The target is a DNA-binding protein from the bacterial family Burkholderiaceae. The site on it is a largely helical surface, rich in arginine and lysine, with a glutamate and a few uncharged side chains among them.

Target sequence: MTEYNTIHKVTMNARHEGIFSSADEAITFACNYSSQQYALSPMAKIMQRGAYGSGRGLVGLDGAGQAGMVFAELDRLDYWQMVALVAGKAIRSERCDCTRACCRGWKMTELFREAVFQLADHVAAALPVVPPVKEFRVAVIMKYFGEKVNPMDVAEKLEIPDHAAERHATAIRKCVRELKKNGLTALNERLDEIGMLLSNV

The starting design is an 80-residue helical minibinder: GKMEKYLKVKKKLEELIEKFNASKKGEGEPSFHRKAFRLLEELDDIGDSPEEDTPEDSAVFGETADRIFELYDRVDKRMQ

The predicted pose of the binder on its target:
Amino acid sequence: MTEYNTIHKVTMNARHEGIFSSADEAITFACNYSSQQYALSPMAKIMQRGAYGSGRGLVGLDGAGQAGMVFAELDRLDYWQMVALVAGKAIRSERCDCTRACCRGWKMTELFREAVFQLADHVAAALPVVPPVKEFRVAVIMKYFGEKVNPMDVAEKLEIPDHAAERHATAIRKCVRELKKNGLTALNERLDEIGMLLSNV
Amino acid sequence: GKMEKYLKVKKKLEELIEKFNASKKGEGEPSFHRKAFRLLEELDDIGDSPEEDTPEDSAVFGETADRIFELYDRVDKRMQ
Repeated sequence: MTEYNTIHKVTMNARHEGIFSSADEAITFACNYSSQQYALSPMAKIMQRGAYGSGRGLVGLDGAGQAGMVFAELDRLDYWQMVALVAGKAIRSERCDCTRACCRGWKMTELFREAVFQLADHVAAALPVVPPVKEFRVAVIMKYFGEKVNPMDVAEKLEIPDHAAERHATAIRKCVRELKKNGLTALNERLDEIGMLLSNV
Repeated sequence: GKMEKYLKVKKKLEELIEKFNASKKGEGEPSFHRKAFRLLEELDDIGDSPEEDTPEDSAVFGETADRIFELYDRVDKRMQ
């Protein structure tokens, strides 16, 4: 017993070695590493909605293995928390080869668009007062994630009174923030359990 | 930088909260809602800039956003 306890103490003290300081850093790393690929589990779920095979990691690659481990834990979160976290870190724009001047050579990525559209449907189902018109809900969520869109201009076009639009936008924004915040808390706990987070205290 | 901008929004919010606390029921609740919403938009615009948030920036952003939501809820309750 005494020798066992001494060995375990020394081992534990010597092993506080993680990779990331936080879940937010871990997601940023994973999404940036795999920015050209949509084959990873959370992204595949979003693109196919409800259709997903077995989880597989990226075996045999140092950075790919770490990204795969982060995505495996992300895949185990509440679906809507996972979608909100992916939307916050996904690449939002890609080159468009359309010849029309109106797009200026750029378009929204399918992953980001799909994540926002799914969140727009989710907030309509989750909120006690159903916000009007999906186009408005999409605009609010896009703005939250950093897109250059003015939801109040969209509301004006859709003839939603300003006061109502502001209240709905605030409710949607709060809902999406709570998904992201709760998702980060949950992912932080999961990554810590598997030893991927640096020991802070 | 971003922290200076976030702290300016936080100060505007504190001033708005003080004005709300000093006001009485029936005194400008729609205006308080609109002003709180404008602060939330300003906060998001700062967060949207190309410069990445430091962990300290993100903490102030989150605290400020949560306090805006709390003010919004307080204004709602007073309108009832």

None of these binders has been made or tested, so every structure and binding effect here is a prediction.

The binder faces the site with its second and third helices. On helix 2, F37 rests against the target's M152, E166 and A169, while R34 and R38 pair with E166. On helix 3, F69 lies across the target's T170, R173, K174 and R177. Aspartates on both helices meet the surrounding positive charges. Throughout, residues numbered up to 80 belong to the binder and higher numbers to the target. Each variant is built on, and compared with, the best design so far, called the incumbent.

A65L, on helix 3, is predicted to bind better. Alanine only grazes the target's R177, whereas leucine is long enough to settle against it. An arginine has a stretch of hydrocarbon beneath its charged tip, and covering that surface may be the source of the gain. This variant becomes the incumbent.

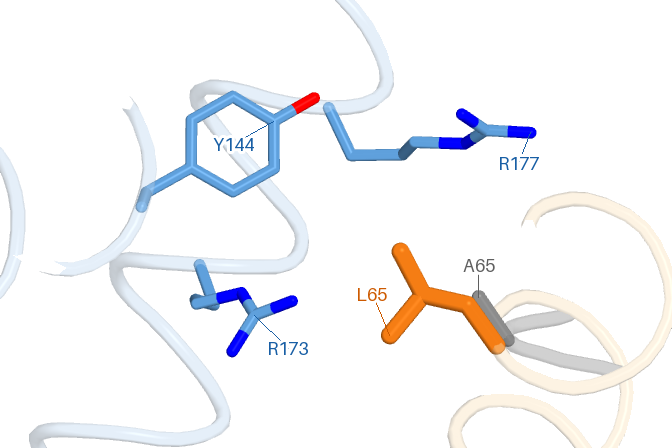
A65L beside the target's Y144, R173 and R177, with the old side chain in gray, the new one in orange and target residues in blue. Throughout, dashed lines are the polar contacts of just the one model drawn; the text follows the consensus of the predictions, so the two can differ.

With D76E, farther along helix 3, predicted binding is essentially unchanged. Both acids form a salt bridge with the target's R167, and the longer glutamate also leans against it. Nearby, the binder's Y72 gains contacts with A171 and the R167 backbone, while H33 swaps its hydrogen bond to R167 for packing. These exchanges bring no clear benefit, and D76 stays.

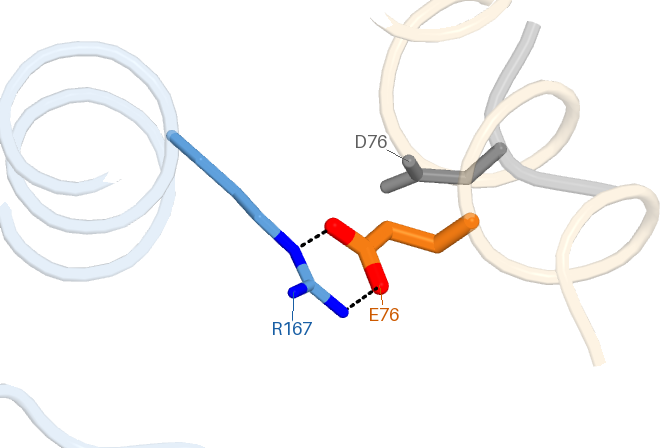
D76E next to the target's R167.

H33W, on helix 2, is a far poorer predicted binder. The histidine hydrogen-bonds to the target's R167, but the tryptophan variant cannot be placed on the target reliably. The double ring may be too bulky for this spot, though there are no new contacts to check that against.

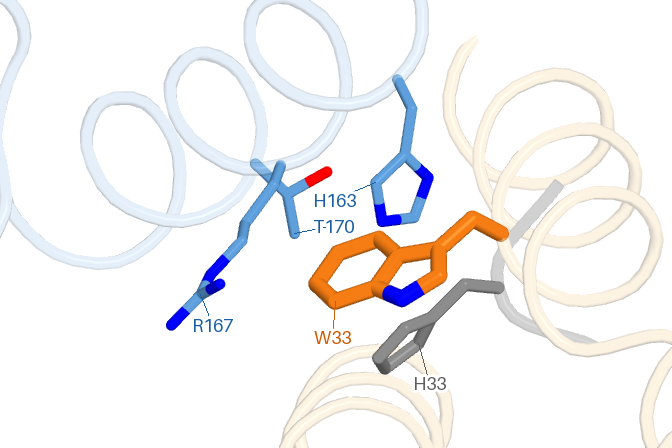
H33W with the target's H163, R167 and T170.

Predicted affinity increases with the double mutation D48N/D53E. On helix 2, D48 only brushes the target's G146 and K148, while N48 sits against G146 and hydrogen-bonds to the backbone of K143. An amide can donate a hydrogen bond, which a charged carboxylate cannot. Position 53, in a loop, has no lasting contact with the target as either acid at this stage. The visible change is thus at 48, but neither mutation is tried alone, so the credit cannot be divided. Both are carried forward.

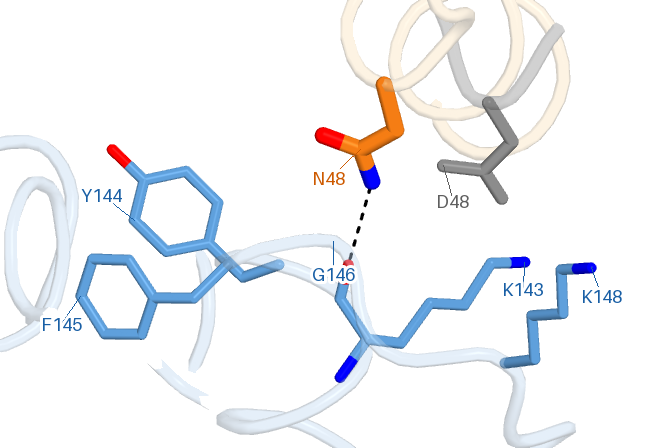
D48N alongside the target's K143, Y144, G146 and K148.

L40D, on helix 2, leaves predicted binding about where it was. Leucine lies against the target's R173; aspartate makes a salt bridge with it instead, and also touches and hydrogen-bonds to T170. The binder shifts, moving H33 from R167 to H163 and E166, and N48 from K143 and G146 to Y144. The new polar contacts may simply offset those given up. The incumbent stands.

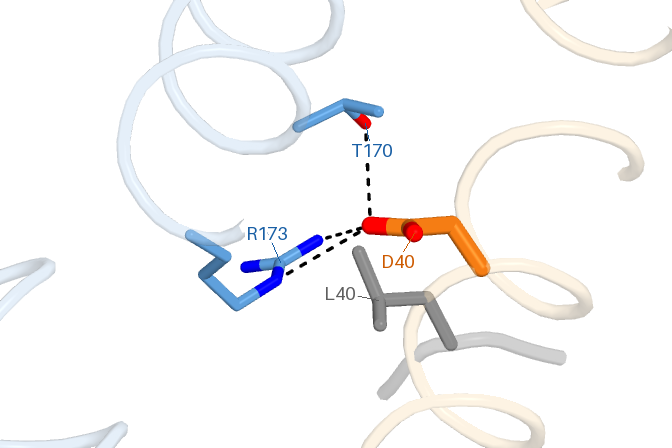
L40D beside the target's T170 and R173.

The predicted effect of E41K is strongly negative. This helix 2 glutamate forms a salt bridge with the target's K143, and with lysine in its place no dependable binding arrangement emerges. The likely reason is that an attractive pair has become two positive charges facing each other.

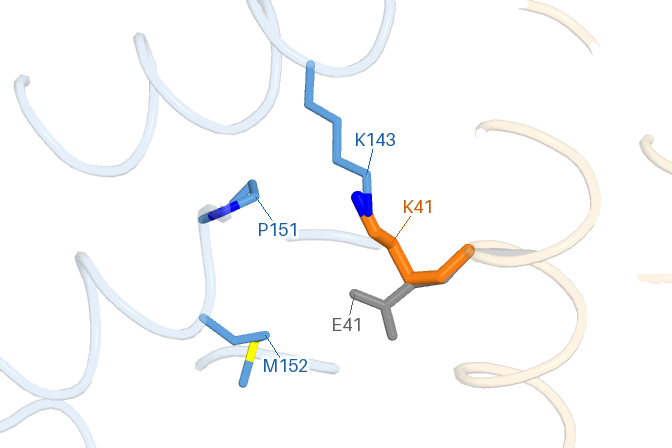
E41K overlaid on the incumbent's pose, with the target's K143, P151 and M152.

Back on helix 3, L65R is predicted to bind much worse. In the incumbent, leucine nestles against the target's R173 and R177, whereas the variant has no trustworthy bound structure. A nonpolar side chain can sit comfortably between two arginines, but a third arginine is probably repelled.

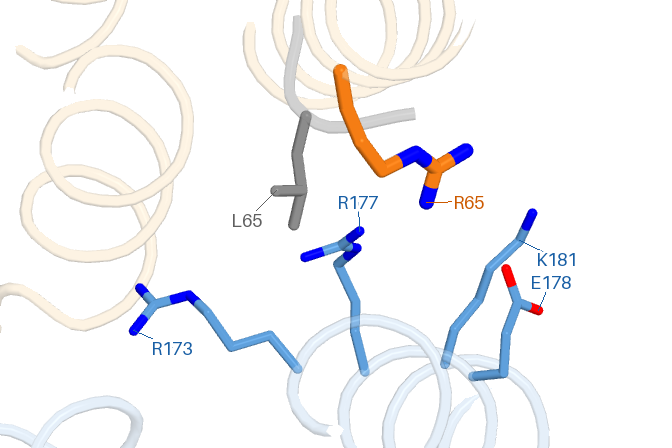
L65R among the target's R173, R177, E178 and K181.

Predicted affinity decreases sharply with F69L, one turn along the same helix. Phenylalanine spans the target's T170, R173, K174 and R177, but leucine reaches only K174. The binder also loses the hydrogen bond from H33 to R167 and the salt bridge from D66 to K181, although Y72 picks up a hydrogen bond to the R167 backbone. Being hydrophobic is apparently not enough here: the broad, flat ring seems to be what covers this part of the target helix.

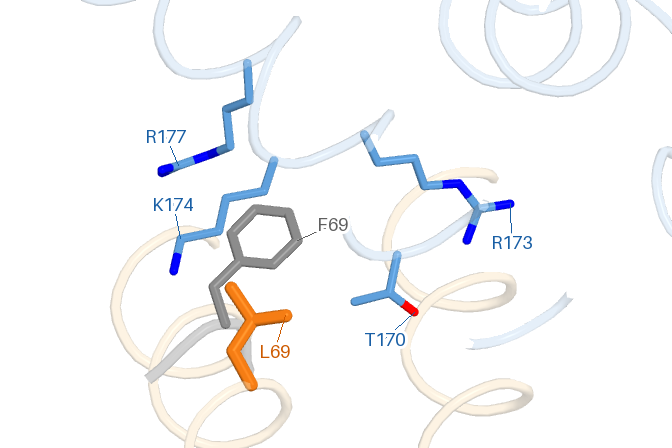
F69L with the target's T170, R173, K174 and R177.

For L65I, the predicted effect is roughly neutral. Isoleucine keeps the contact with the target's R177 but not that with R173, and the binder's D66 ends up near the like-charged E178. Taken with the alanine and arginine results, this suggests that position 65 suits a sizeable nonpolar side chain, with some freedom in its shape. Leucine is retained.

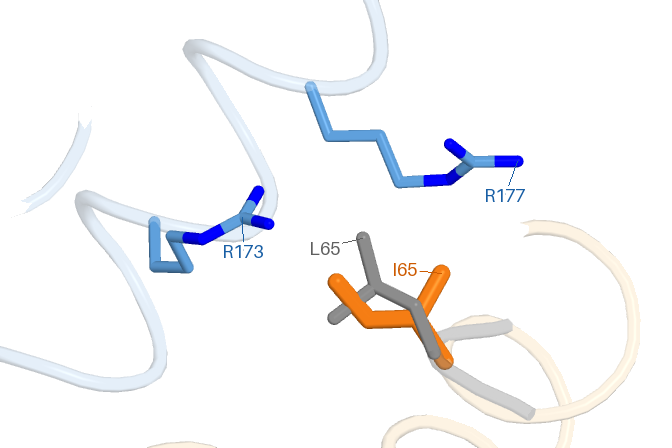
L65I next to the target's R173 and R177.

F61Y, also on helix 3, is predicted to bind about as well as the incumbent. Phenylalanine hardly reaches the target's R173, and the added hydroxyl of tyrosine forms a hydrogen bond to it. Such a bond can be worth little, since both partners could otherwise bond with water. F61 remains.

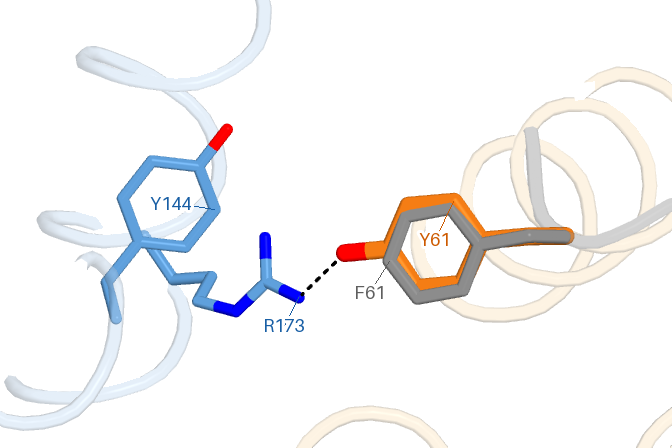
F61Y near the target's Y144 and R173.

With F37V, on helix 2, predicted binding is greatly reduced. The phenylalanine ring covers the target's M152, E166 and A169, a patch with nonpolar surface to offer, and the valine variant finds no convincing position on the target. Valine is probably too short to fill that space.

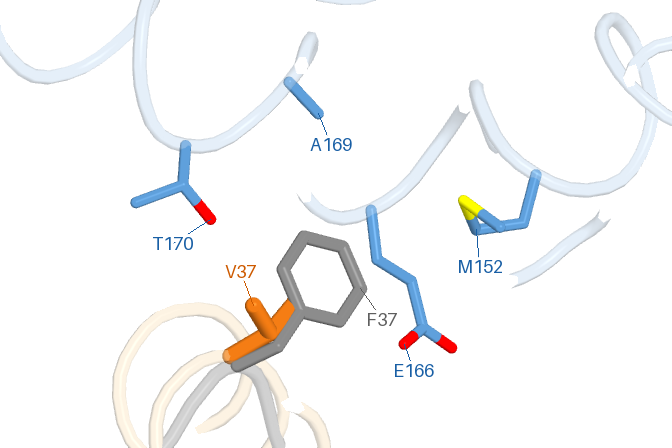
F37V overlaid on the incumbent's pose, with the target's M152, E166, A169 and T170.

The pair N48Y/D66W makes a much poorer predicted binder. In the incumbent, N48 on helix 2 contacts the target's G146 and the K143 backbone, while D66 on helix 3 forms salt bridges with R177 and K181. With large aromatics at both positions, the complex cannot be modelled with confidence. Crowding or lost polar contacts could be responsible, at either position or at both.

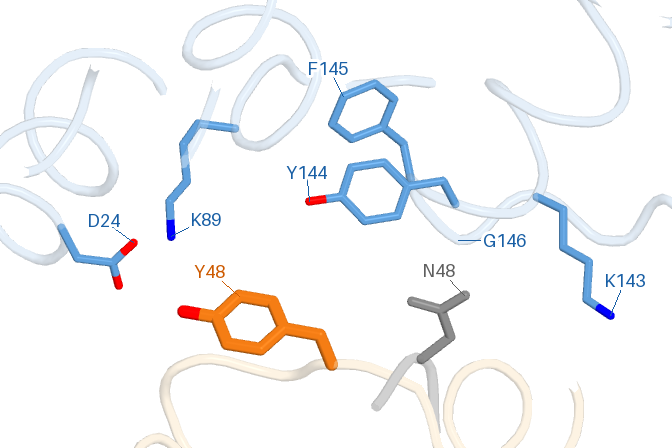
N48Y overlaid on the incumbent's pose, with target residues including K143, Y144, F145 and G146.

F37I is predicted to bind far worse. Once again the ring that meets the target's M152, E166 and A169 is removed, and the binder's placement becomes uncertain. Isoleucine is larger than valine and still does not substitute, which points to a need for phenylalanine's reach or flat shape. Both replacements also branch close to the backbone, which can sit awkwardly in a helix.

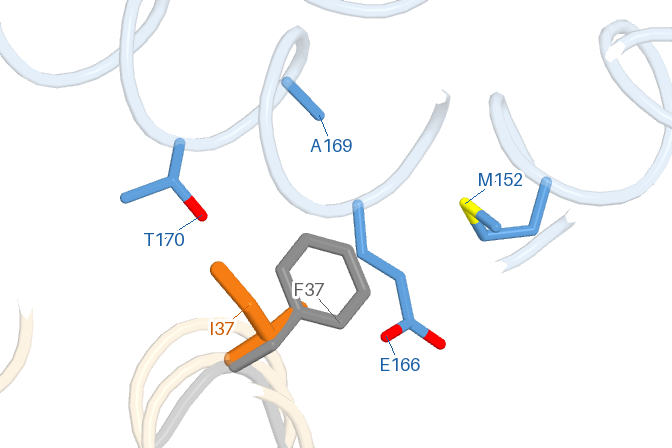
F37I overlaid on the incumbent's pose, beside the target's M152, E166, A169 and T170.

D44R, on helix 2, has a large negative predicted effect. The aspartate pairs with the target's R173, and the arginine variant yields no reliable complex. As at position 41, reversing the charge probably turns attraction into repulsion, here with considerable extra bulk.

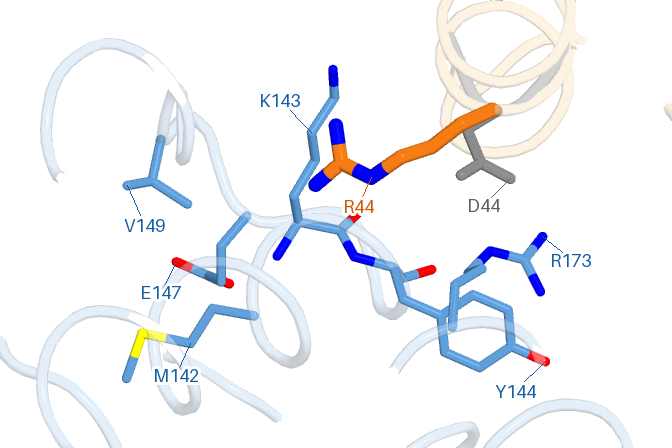
D44R overlaid on the incumbent's pose, with target residues including K143, Y144 and R173.

Predicted binding is improved by L40S. Where leucine rests against the target's R173, serine hydrogen-bonds to both R173 and T170 and fits closely against the threonine. The binder shifts as well: H33 leaves R167 for H163 and E166, R34 gains a salt bridge with D162, and N48 lets go of K143 and G146. Aspartate makes similar contacts from this position without a predicted gain, so polarity alone is not the explanation. A smaller, uncharged side chain may let the helix seat more comfortably. This variant becomes the incumbent.

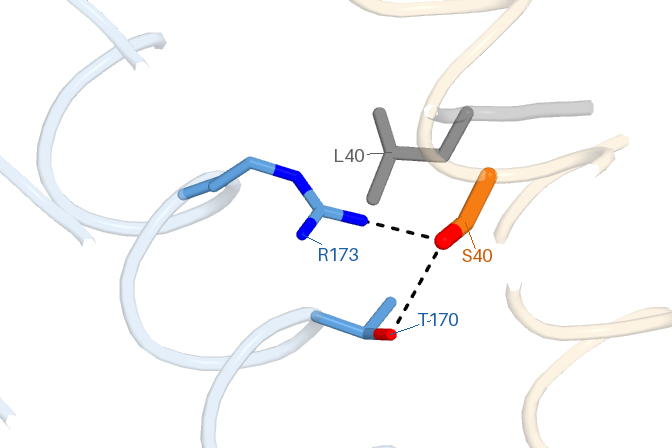
L40S beside the target's T170 and R173.

S58D, early in helix 3, makes little difference to predicted affinity. Serine hydrogen-bonds to the target's K181, while aspartate lies against that lysine and forms salt bridges with both it and R177. The contacts look more favorable, so they do not explain the result. Serine is kept.

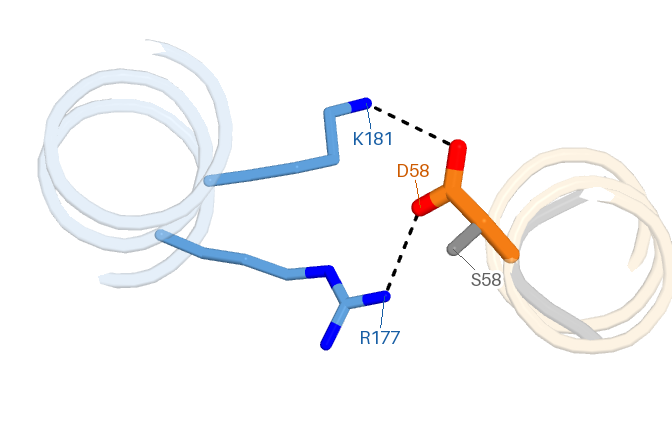
S58D with the target's R177 and K181.

With Y6Q, on helix 1, predicted binding is about the same. Tyrosine makes only glancing contact with the target's R177, and glutamine has no persistent contact at all, as fits a position at the fringe of the interface. The mutation is not carried forward.

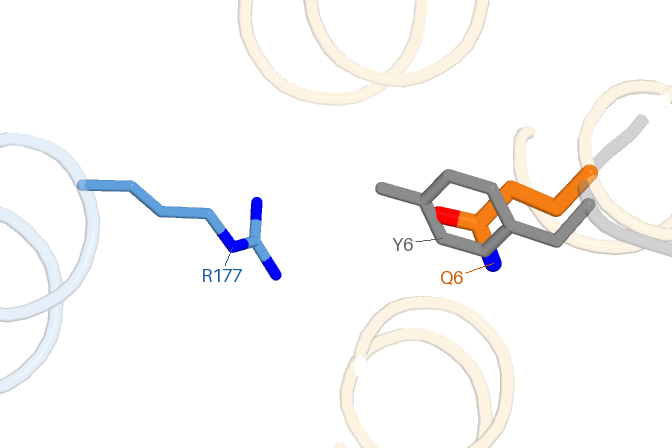
Y6Q and the target's R177.

The best design of the series is A65L/D48N/D53E/L40S, which is predicted to bind far better than the start and has a confidently modelled interface.

Final sequence: GKMEKYLKVKKKLEELIEKFNASKKGEGEPSFHRKAFRLSEELDDIGNSPEEETPEDSAVFGETLDRIFELYDRVDKRMQ

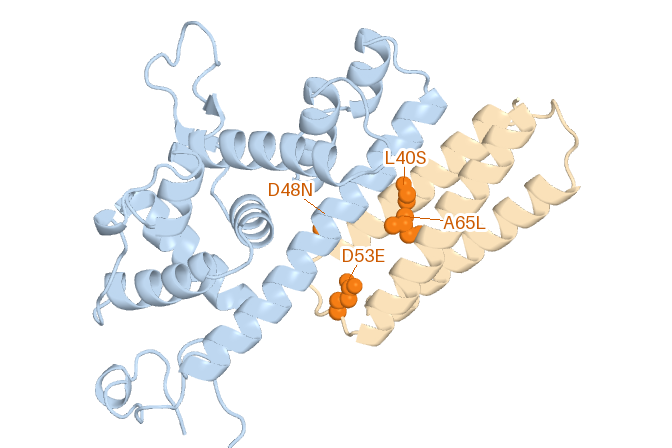
The whole final complex, with the target in pale blue, the binder in pale orange and the side chains that differ from the start as orange spheres.

For this target, the predictions favor two aromatic anchors surrounded by polar and acidic side chains. In the final complex, the binder's F37 covers M152 and E166, and F69 covers T170 and A171. A medium-sized nonpolar residue, leucine or isoleucine, suits position 65, where leucine ends up against K174. At position 40, the preference is for a small serine that hydrogen-bonds to T170 and R173.

Around that center, the predictions favor acids opposite the target's positive charges, most clearly E41 facing K143 and D44 facing R173. Either aspartate or glutamate serves at 76, opposite R167. N48 and E53 are supported only as a pair; in the final model, N48 hydrogen-bonds to Y144 and K180, and E53 now forms salt bridges with R177 and K181.

The changes to avoid, by these predictions, are positive charges at 41, 44 or 65, smaller aliphatic residues in place of either anchor, tryptophan at 33, and large aromatics at 48 and 66 together. Extra polar contacts at 58 or 61 are tolerated but add little predicted affinity.